A glutamate on one of the target's helices stands out in this site, ringed by charged, polar and nonpolar side chains of a 78-residue minibinder. The target is a nucleotide-binding universal stress protein of the UspA family from Halohasta, or possibly one domain of it. All structures and binding outcomes here are computed, not measured.

Target sequence: MVVLAAISDADTDEQILAEAVKLADAFDDELHVVHVRSYDSLSDTEQDATDKTVKQQTKAIAAAAVEDVDRSVVPVGLIGQPAAEILEYAEEIDTRYLVIGGQKRSPVGKALFGSTTQKVLLGAERPVVTVMG

Starting binder: MMKTYVYKFKLKRKEDLVKKYGLVPFVILIIILPAKNDEEADKKVAELLKALEENYEDIELLKKVVDITDEQIKDFYN

Modelled complex:
């Protein structure tokens, strides 16, 4: 089985990775770290590039995020609707735990979730660990 | 038949991890998982927390919800 961590917010990526690394080590699982870019977020030049090229660029973002992690990690780059891509990949690799981030509390003291985090929580059929700072 | 269980924990990280990785000292973990009943859900959560326990010096259960609906998930996190 695999532990899958989804990164999307640089402020909280280290918080997410800390938990995902520990889970992967505890179960002797592979650790995959996924970053997803939506088609709407691509620049004009990126939209002209092949899907393979954009996936490699996105994978490089995930690889940079795990550069200092002291274990093997499989960085993964995907393109599409972030929640859908994360959930589909999680089923593909037989995920034990999906580890994601939440938003910090708003100025009025309530936790704010991005639409991606909410959609992952609503669609997940595997255990989800949400790390909130 | 599977039910959706949600647990909310407040955790205090060990200081060496805070320093080593620049992590915040307190974190909220929200765990959503499928289980047939409370006993199975509690066992799955206990297994997960045991796997993480070396990261934390204190773990406090804040809230547990059973058979949560999609609308309640929105409210639970807010």
């Amino acid at each position: 089985m695999v532990v899958l961590a989804a990164i999307s917010d640089a402020d909280t990526d280290e918080q997410i990775l800390a938990e995902a690394v520990k889970l992967a080590d505890a179960f002797d699982d592979e650790l995959h770290v996924v970053h997803v870019r939506s088609y709407d977020s691509l620049s004009d030049t990126e939209q002209d590039a092949t899907d393979k090229t954009v996936k490699q660029q996105t994978k490089a973002i995930a690889a940079a995020a795990v550069e200092d992690v002291d274990r093997s990690v499989v960085p993964v780059g995907l393109i599409g609707q972030p929640a859908a891509e994360i959930l589909e990949y999680a089923e593909e690799i037989d995920t034990r735990y999906l580890v994601i981030g939440g938003q910090k509390r708003s100025p009025v003291g309530k936790a704010l979730f991005g639409s991606t985090t909410q959609k992952v929580l609503l669609g997940a059929e595997r255990p989800v660990v949400t790390v909130m700072g | 038949m599977m039910k959706t269980y949600v647990y909310k924990f407040k955790l205090k990280r060990k200081e060496d991890l805070v320093k080593k990785y620049g992590l915040v000292p307190f974190v909220i973990l929200i765990i959503i998982l499928p289980a047939k009943n409370d006993e199975e859900a509690d066992k799955k959560v206990a297994e997960l927390l045991k796997a993480l326990e070396e990261n934390y010096e204190d773990i406090e259960l804040l809230k547990k919800v059973v058979d949560i609906t999609d609308e309640q998930i929105k409210d639970f996190y807010n």

That glutamate is target Glu19, met by binder Arg13, Leu52, Asn55 and Tyr56. The binder's second strand pairs with target Val128 to Met132, its second helix covers target Lys22, Leu23 and Phe27, and its third helix rests on target Leu122. Each design mutates the binder and is compared with its parent, the best design so far.

## Design 1: p.Asp70Glu

The mutation p.Asp70Glu leaves predicted binding about level. Either acid rests on target Leu122 from the third helix, so the extra methylene seems to offer little. Binder Asn55 loses its hydrogen bond to target Glu19, and the parent stays.

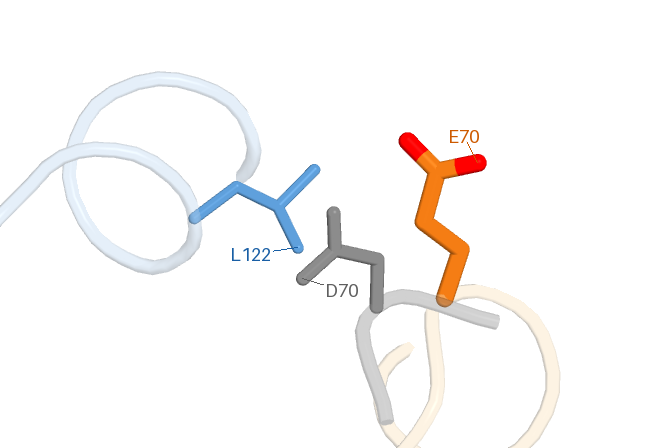
The mutation p.Asp70Glu beside target Leu122, with the old side chain gray, the new one orange and target residues blue. Only one of the repeated predictions is pictured each time, with dashes for its possible hydrogen bonds; the text counts only contacts that most of the models share.

## Design 2: p.Val24Ile

With p.Val24Ile, no real change in binding is expected. This loop valine only grazes target Gln15 and Gly133, whereas isoleucine lies against both and adds a backbone hydrogen bond to Gln15. The closer fit is not enough to displace the parent.

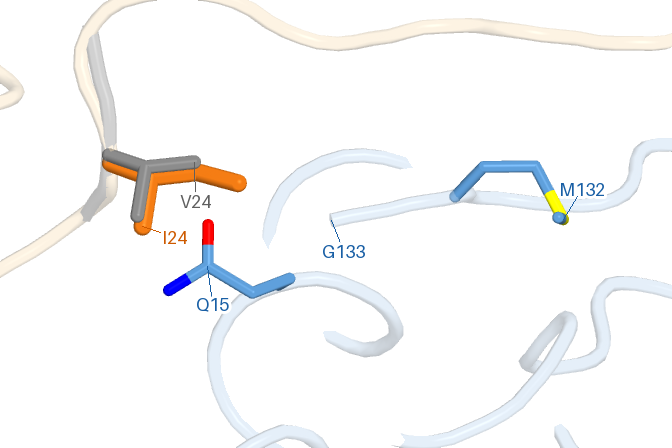
The mutation p.Val24Ile with target Gln15, Met132 and Gly133.

## Design 3: p.Tyr77Phe

Predicted binding holds steady under p.Tyr77Phe, which is not kept. Both rings reach from the binder's tail to target Phe113 and Leu121, suggesting that the hydroxyl is dispensable on this nonpolar patch.

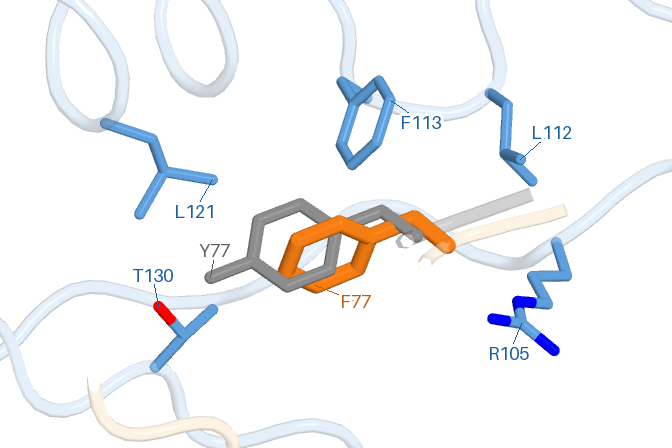
The mutation p.Tyr77Phe among target residues including Phe113, Leu121 and Thr130.

## Design 4: p.Asp70Leu

The mutation p.Asp70Leu is predicted to be neutral, so the parent stands. Leucine looks a natural partner for target Leu122 and does touch it, but binder Ile73 loses its own contact there and binder Asn55 its hydrogen bond to target Glu19. These changes may offset any benefit.

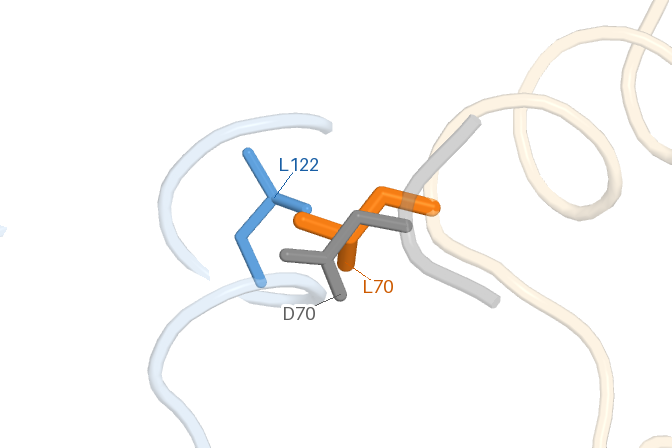
The mutation p.Asp70Leu beside target Leu122.

## Design 5: p.Val24Thr

A binder carrying p.Val24Thr is expected to match the parent and is set aside. Threonine adds a hydrogen bond to target Gln15, perhaps worth little more than the bonds to water it replaces.

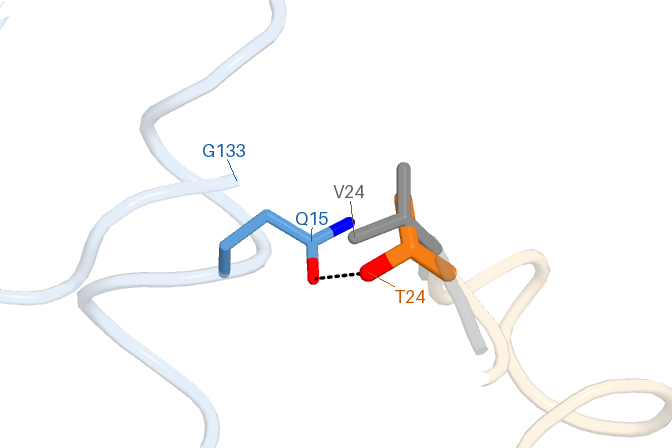
The mutation p.Val24Thr with target Gln15 and Gly133.

## Design 6: p.Pro34Glu and p.Lys74Glu

Together, p.Pro34Glu and p.Lys74Glu make little predicted difference, and neither is kept. On the second strand, Glu34 gives up proline's contact with target Pro127 and finds no lasting partner. On the third helix, Glu74 only brushes target Gln118, where lysine rested. Neither original contact appears essential.

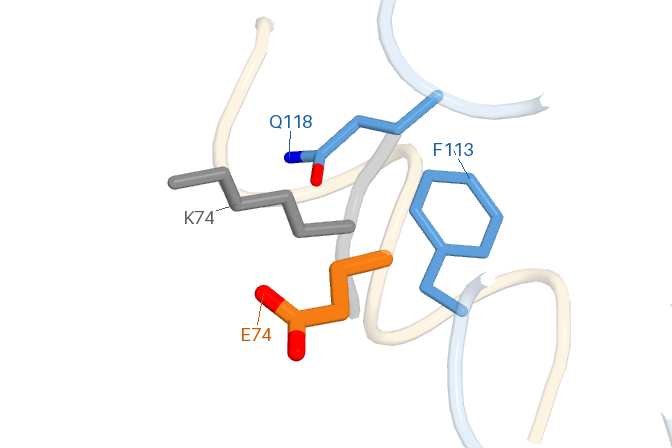
The mutation p.Lys74Glu with target Phe113 and Gln118.

## Design 7: p.Ile32Leu

The mutation p.Ile32Leu brings a predicted gain and enters the parent. Like isoleucine, leucine sits against target Leu121 while its backbone pairs with target Val128. The unchanged contacts do not explain the gain, though moving the side chain's branch outward may improve the fit.

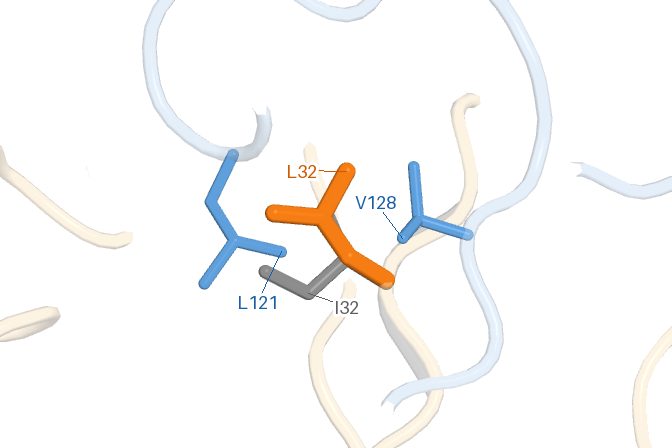
The mutation p.Ile32Leu with target Leu121 and Val128.

## Design 8: p.Ile28Asn

Neither gain nor loss is predicted for p.Ile28Asn, so isoleucine stays. Both residues touch target Met132 and pair with its backbone. Strand pairing uses main-chain atoms, which may be why a polar replacement is tolerated.

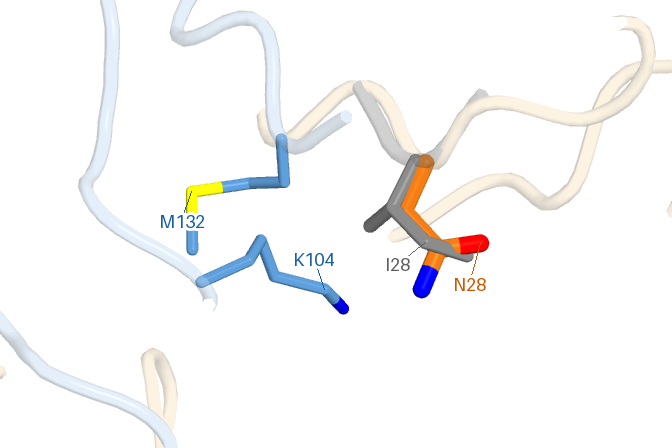
The mutation p.Ile28Asn with target Lys104 and Met132.

## Design 9: p.Glu54Met

With p.Glu54Met, expected binding is much the same, and the parent is retained. The second helix loses its salt bridge to target Lys22, and methionine only skims target Ala26. New packing elsewhere, including binder Ile31 against target Val129, may compensate, or the bridge may simply contribute little.

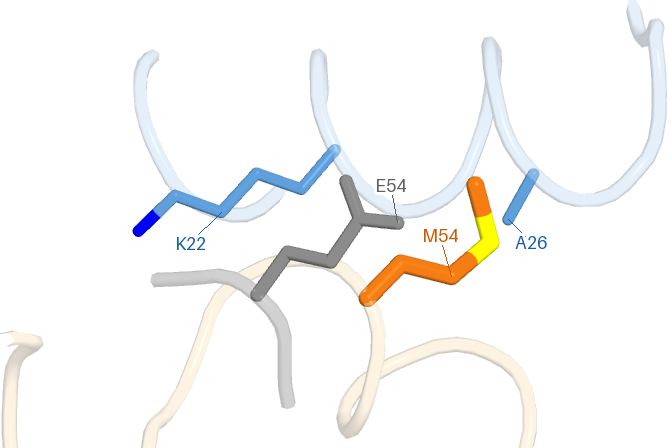
The mutation p.Glu54Met with target Lys22 and Ala26.

## Design 10: p.Ile73Ala

The mutation p.Ile73Ala has no clear predicted effect and is dropped. Alanine is too short to maintain isoleucine's contact with target Leu122, suggesting that this part of the third helix bears little load.

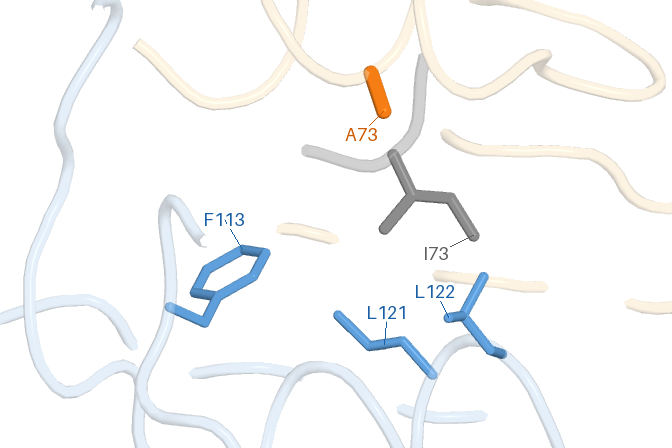
The mutation p.Ile73Ala with target Phe113, Leu121 and Leu122.

## Design 11: p.Pro34Lys

The design with p.Pro34Lys is expected to be a stronger binder and becomes the parent. Proline's contact with target Pro127 gives way to a salt bridge with target Glu125, while binder Val24 gains a backbone hydrogen bond to target Gln15. Complementary charge is a plausible reason, since glutamate found no partner here, although it was tried alongside another mutation.

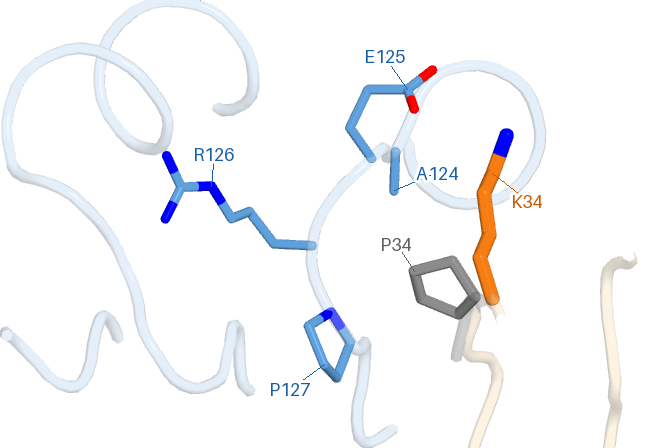
The mutation p.Pro34Lys beside the target loop from Ala124 to Pro127.

## Design 12: p.Val27Tyr

A predicted gain follows p.Val27Tyr, which is carried forward. Valine hardly reaches the target's last residues, but tyrosine extends from the second strand to lie against target Glu19 and hydrogen bond with it. Binder Asn55 also gains hydrogen bonds to target Glu19 and the backbone of target Ala18. This polar network seems to outweigh losses nearby, including binder Leu23's contact with Ala18.

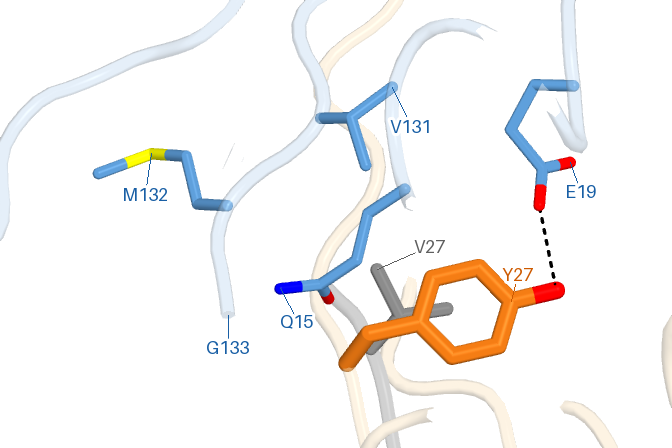
The mutation p.Val27Tyr with target Gln15, Glu19 and Val131 to Gly133.

## Design 13: p.Lys8Ser and p.Phe26Met

Combining p.Lys8Ser and p.Phe26Met gives a predicted gain, and both join the parent. Position 8, on the first strand, has no lasting target contact before or after, and position 26, on the second, still just grazes target Gly133. Binder Asn55 now leans on target Lys22, but the contacts offer no clear explanation, and neither mutation can be credited alone.

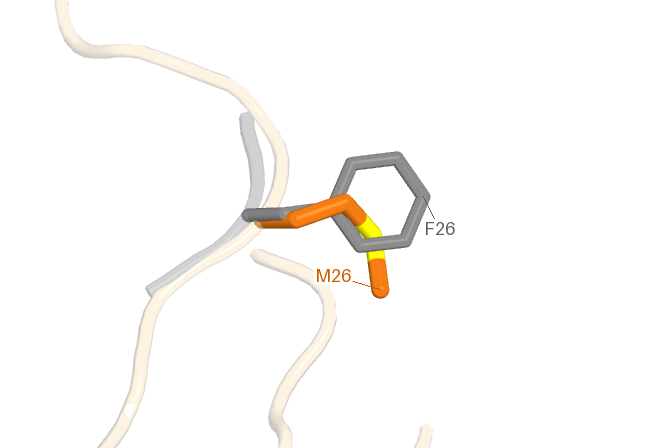
The mutation p.Phe26Met, with no target residue near enough to draw.

## Design 14: p.Asp75Val

Modelled binding is essentially unchanged by p.Asp75Val, which is not adopted. Valine removes the third helix's salt bridge to target Lys110 and supplies nothing in its place, so that charge pair appears optional.

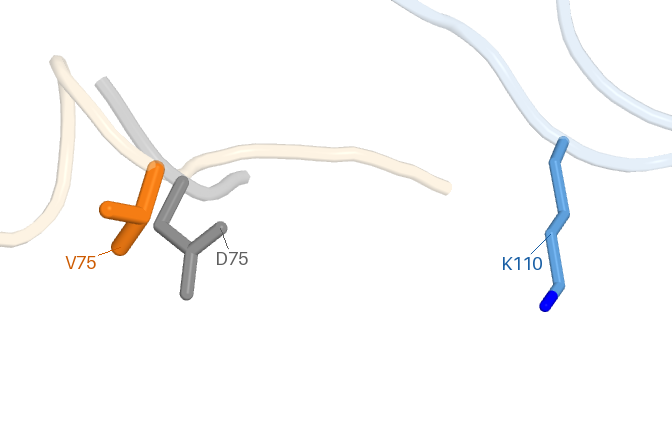
The mutation p.Asp75Val beside target Lys110.

## Design 15: p.Lys34Met

The design with p.Lys34Met is expected to bind about as well as the parent, which keeps lysine. Methionine trades the salt bridge with target Glu125 for packing along Glu125 and Arg126. This tempers the charge explanation from design 11: what seems to count is a long side chain that engages this target loop, by either means.

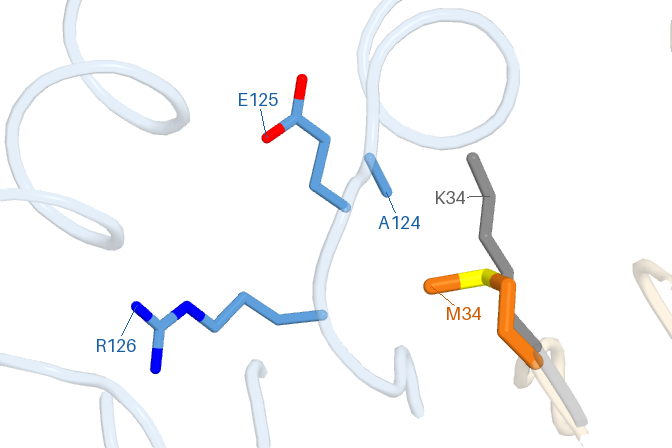
The mutation p.Lys34Met with target Ala124, Glu125 and Arg126.

## Design 16: p.Arg13Thr and p.Leu29Asp

The pair p.Arg13Thr and p.Leu29Asp causes a large predicted loss and is rejected. Binder Arg13, on the first strand, had formed a salt bridge with target Glu19, and Leu29, on the second, had covered target Val131. The binder now docks differently, with Thr13 just reaching target Leu122 and Asp29 skimming target Leu121, Val128 and Thr130. Losing the bridge, placing a charge against a nonpolar residue, or both could be responsible.

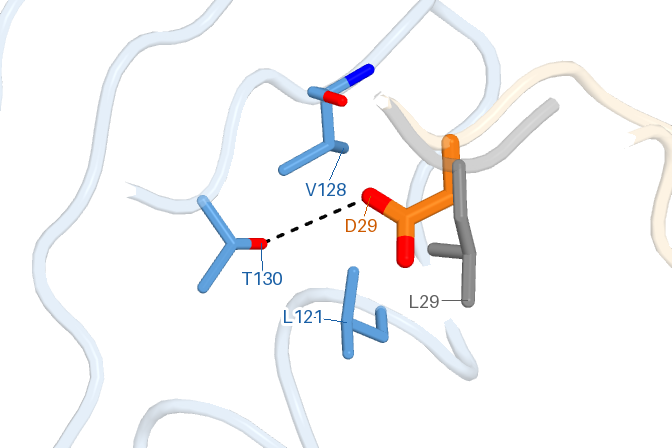
The mutation p.Leu29Asp, with the old binder overlaid on the new pose, near target Leu121, Val128 and Thr130.

## Design 17: p.Leu48Ile

For p.Leu48Ile the prediction is a near tie, and leucine remains. Both isomers reach from the second helix to target Tyr97 and Val129, so either shape seems to fit. A new hydrogen bond from binder Glu47 to target Tyr97 brings no evident benefit.

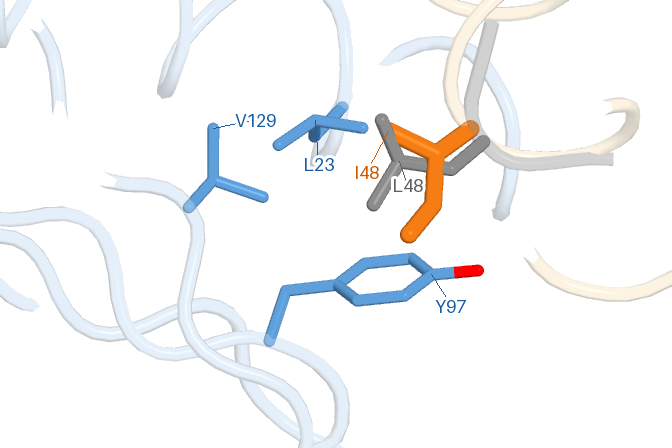
The mutation p.Leu48Ile with target Leu23, Tyr97 and Val129.

## Design 18: p.Leu52Ile

With p.Leu52Ile, the design is expected to be a weaker binder and is discarded. This second-helix residue keeps its contact with target Leu23 but shifts from target Glu19 to Lys22. Binder Tyr27 no longer lies against Glu19, and binder Asn55 loses its hydrogen bonds to target Ala18 and Glu19. Branching closer to the backbone may disturb this network more than added packing along the binder's second strand can repay.

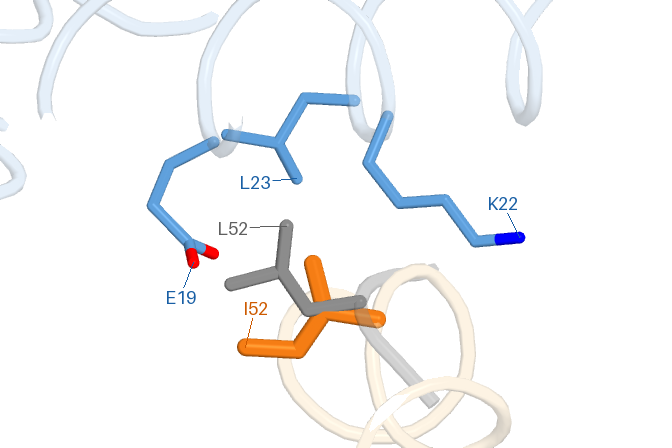
The mutation p.Leu52Ile with target Glu19, Lys22 and Leu23.

## What the target wants

The best design is design 13, carrying p.Lys8Ser, p.Phe26Met, p.Val27Tyr, p.Ile32Leu and p.Pro34Lys. It shows a large predicted gain over the start, and its interface is modelled with confidence.

Final binder: MMKTYVYSFKLKRKEDLVKKYGLVPMYILIILLKAKNDEEADKKVAELLKALEENYEDIELLKKVVDITDEQIKDFYN

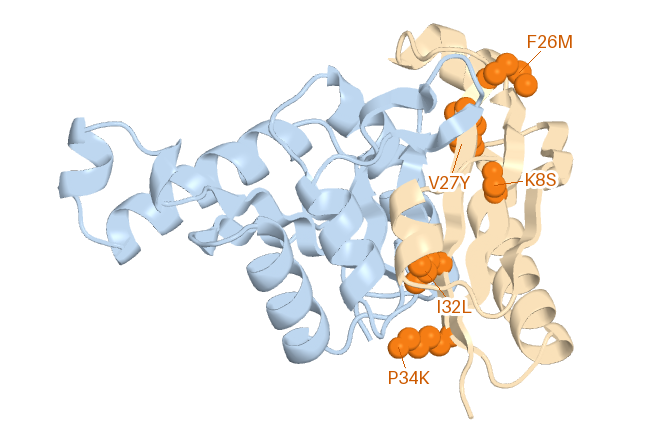
The final complex, with the target pale blue, the binder pale orange and side chains that differ from the start as orange spheres.

The predictions favor a binder strand whose positions 28, 30 and 32 pair with the backbones of target Met132, Thr130 and Val128. Along it, they prefer leucine to isoleucine at 32, against target Leu121, and a long side chain such as lysine or methionine at 34, by target Glu125. Around target Glu19, they favor tyrosine at binder position 27 and leucine at 52, accompanied by binder Arg13 and Asn55. Binder position 48 accepts leucine or isoleucine, while Ser8 and Met26 are supported only as a pair.

The mutations tried at binder positions 24, 54 and 77 and along the third helix make little predicted difference. What the predictions disfavor is isoleucine at 52, and removing Arg13 while putting an acid in place of nonpolar Leu29.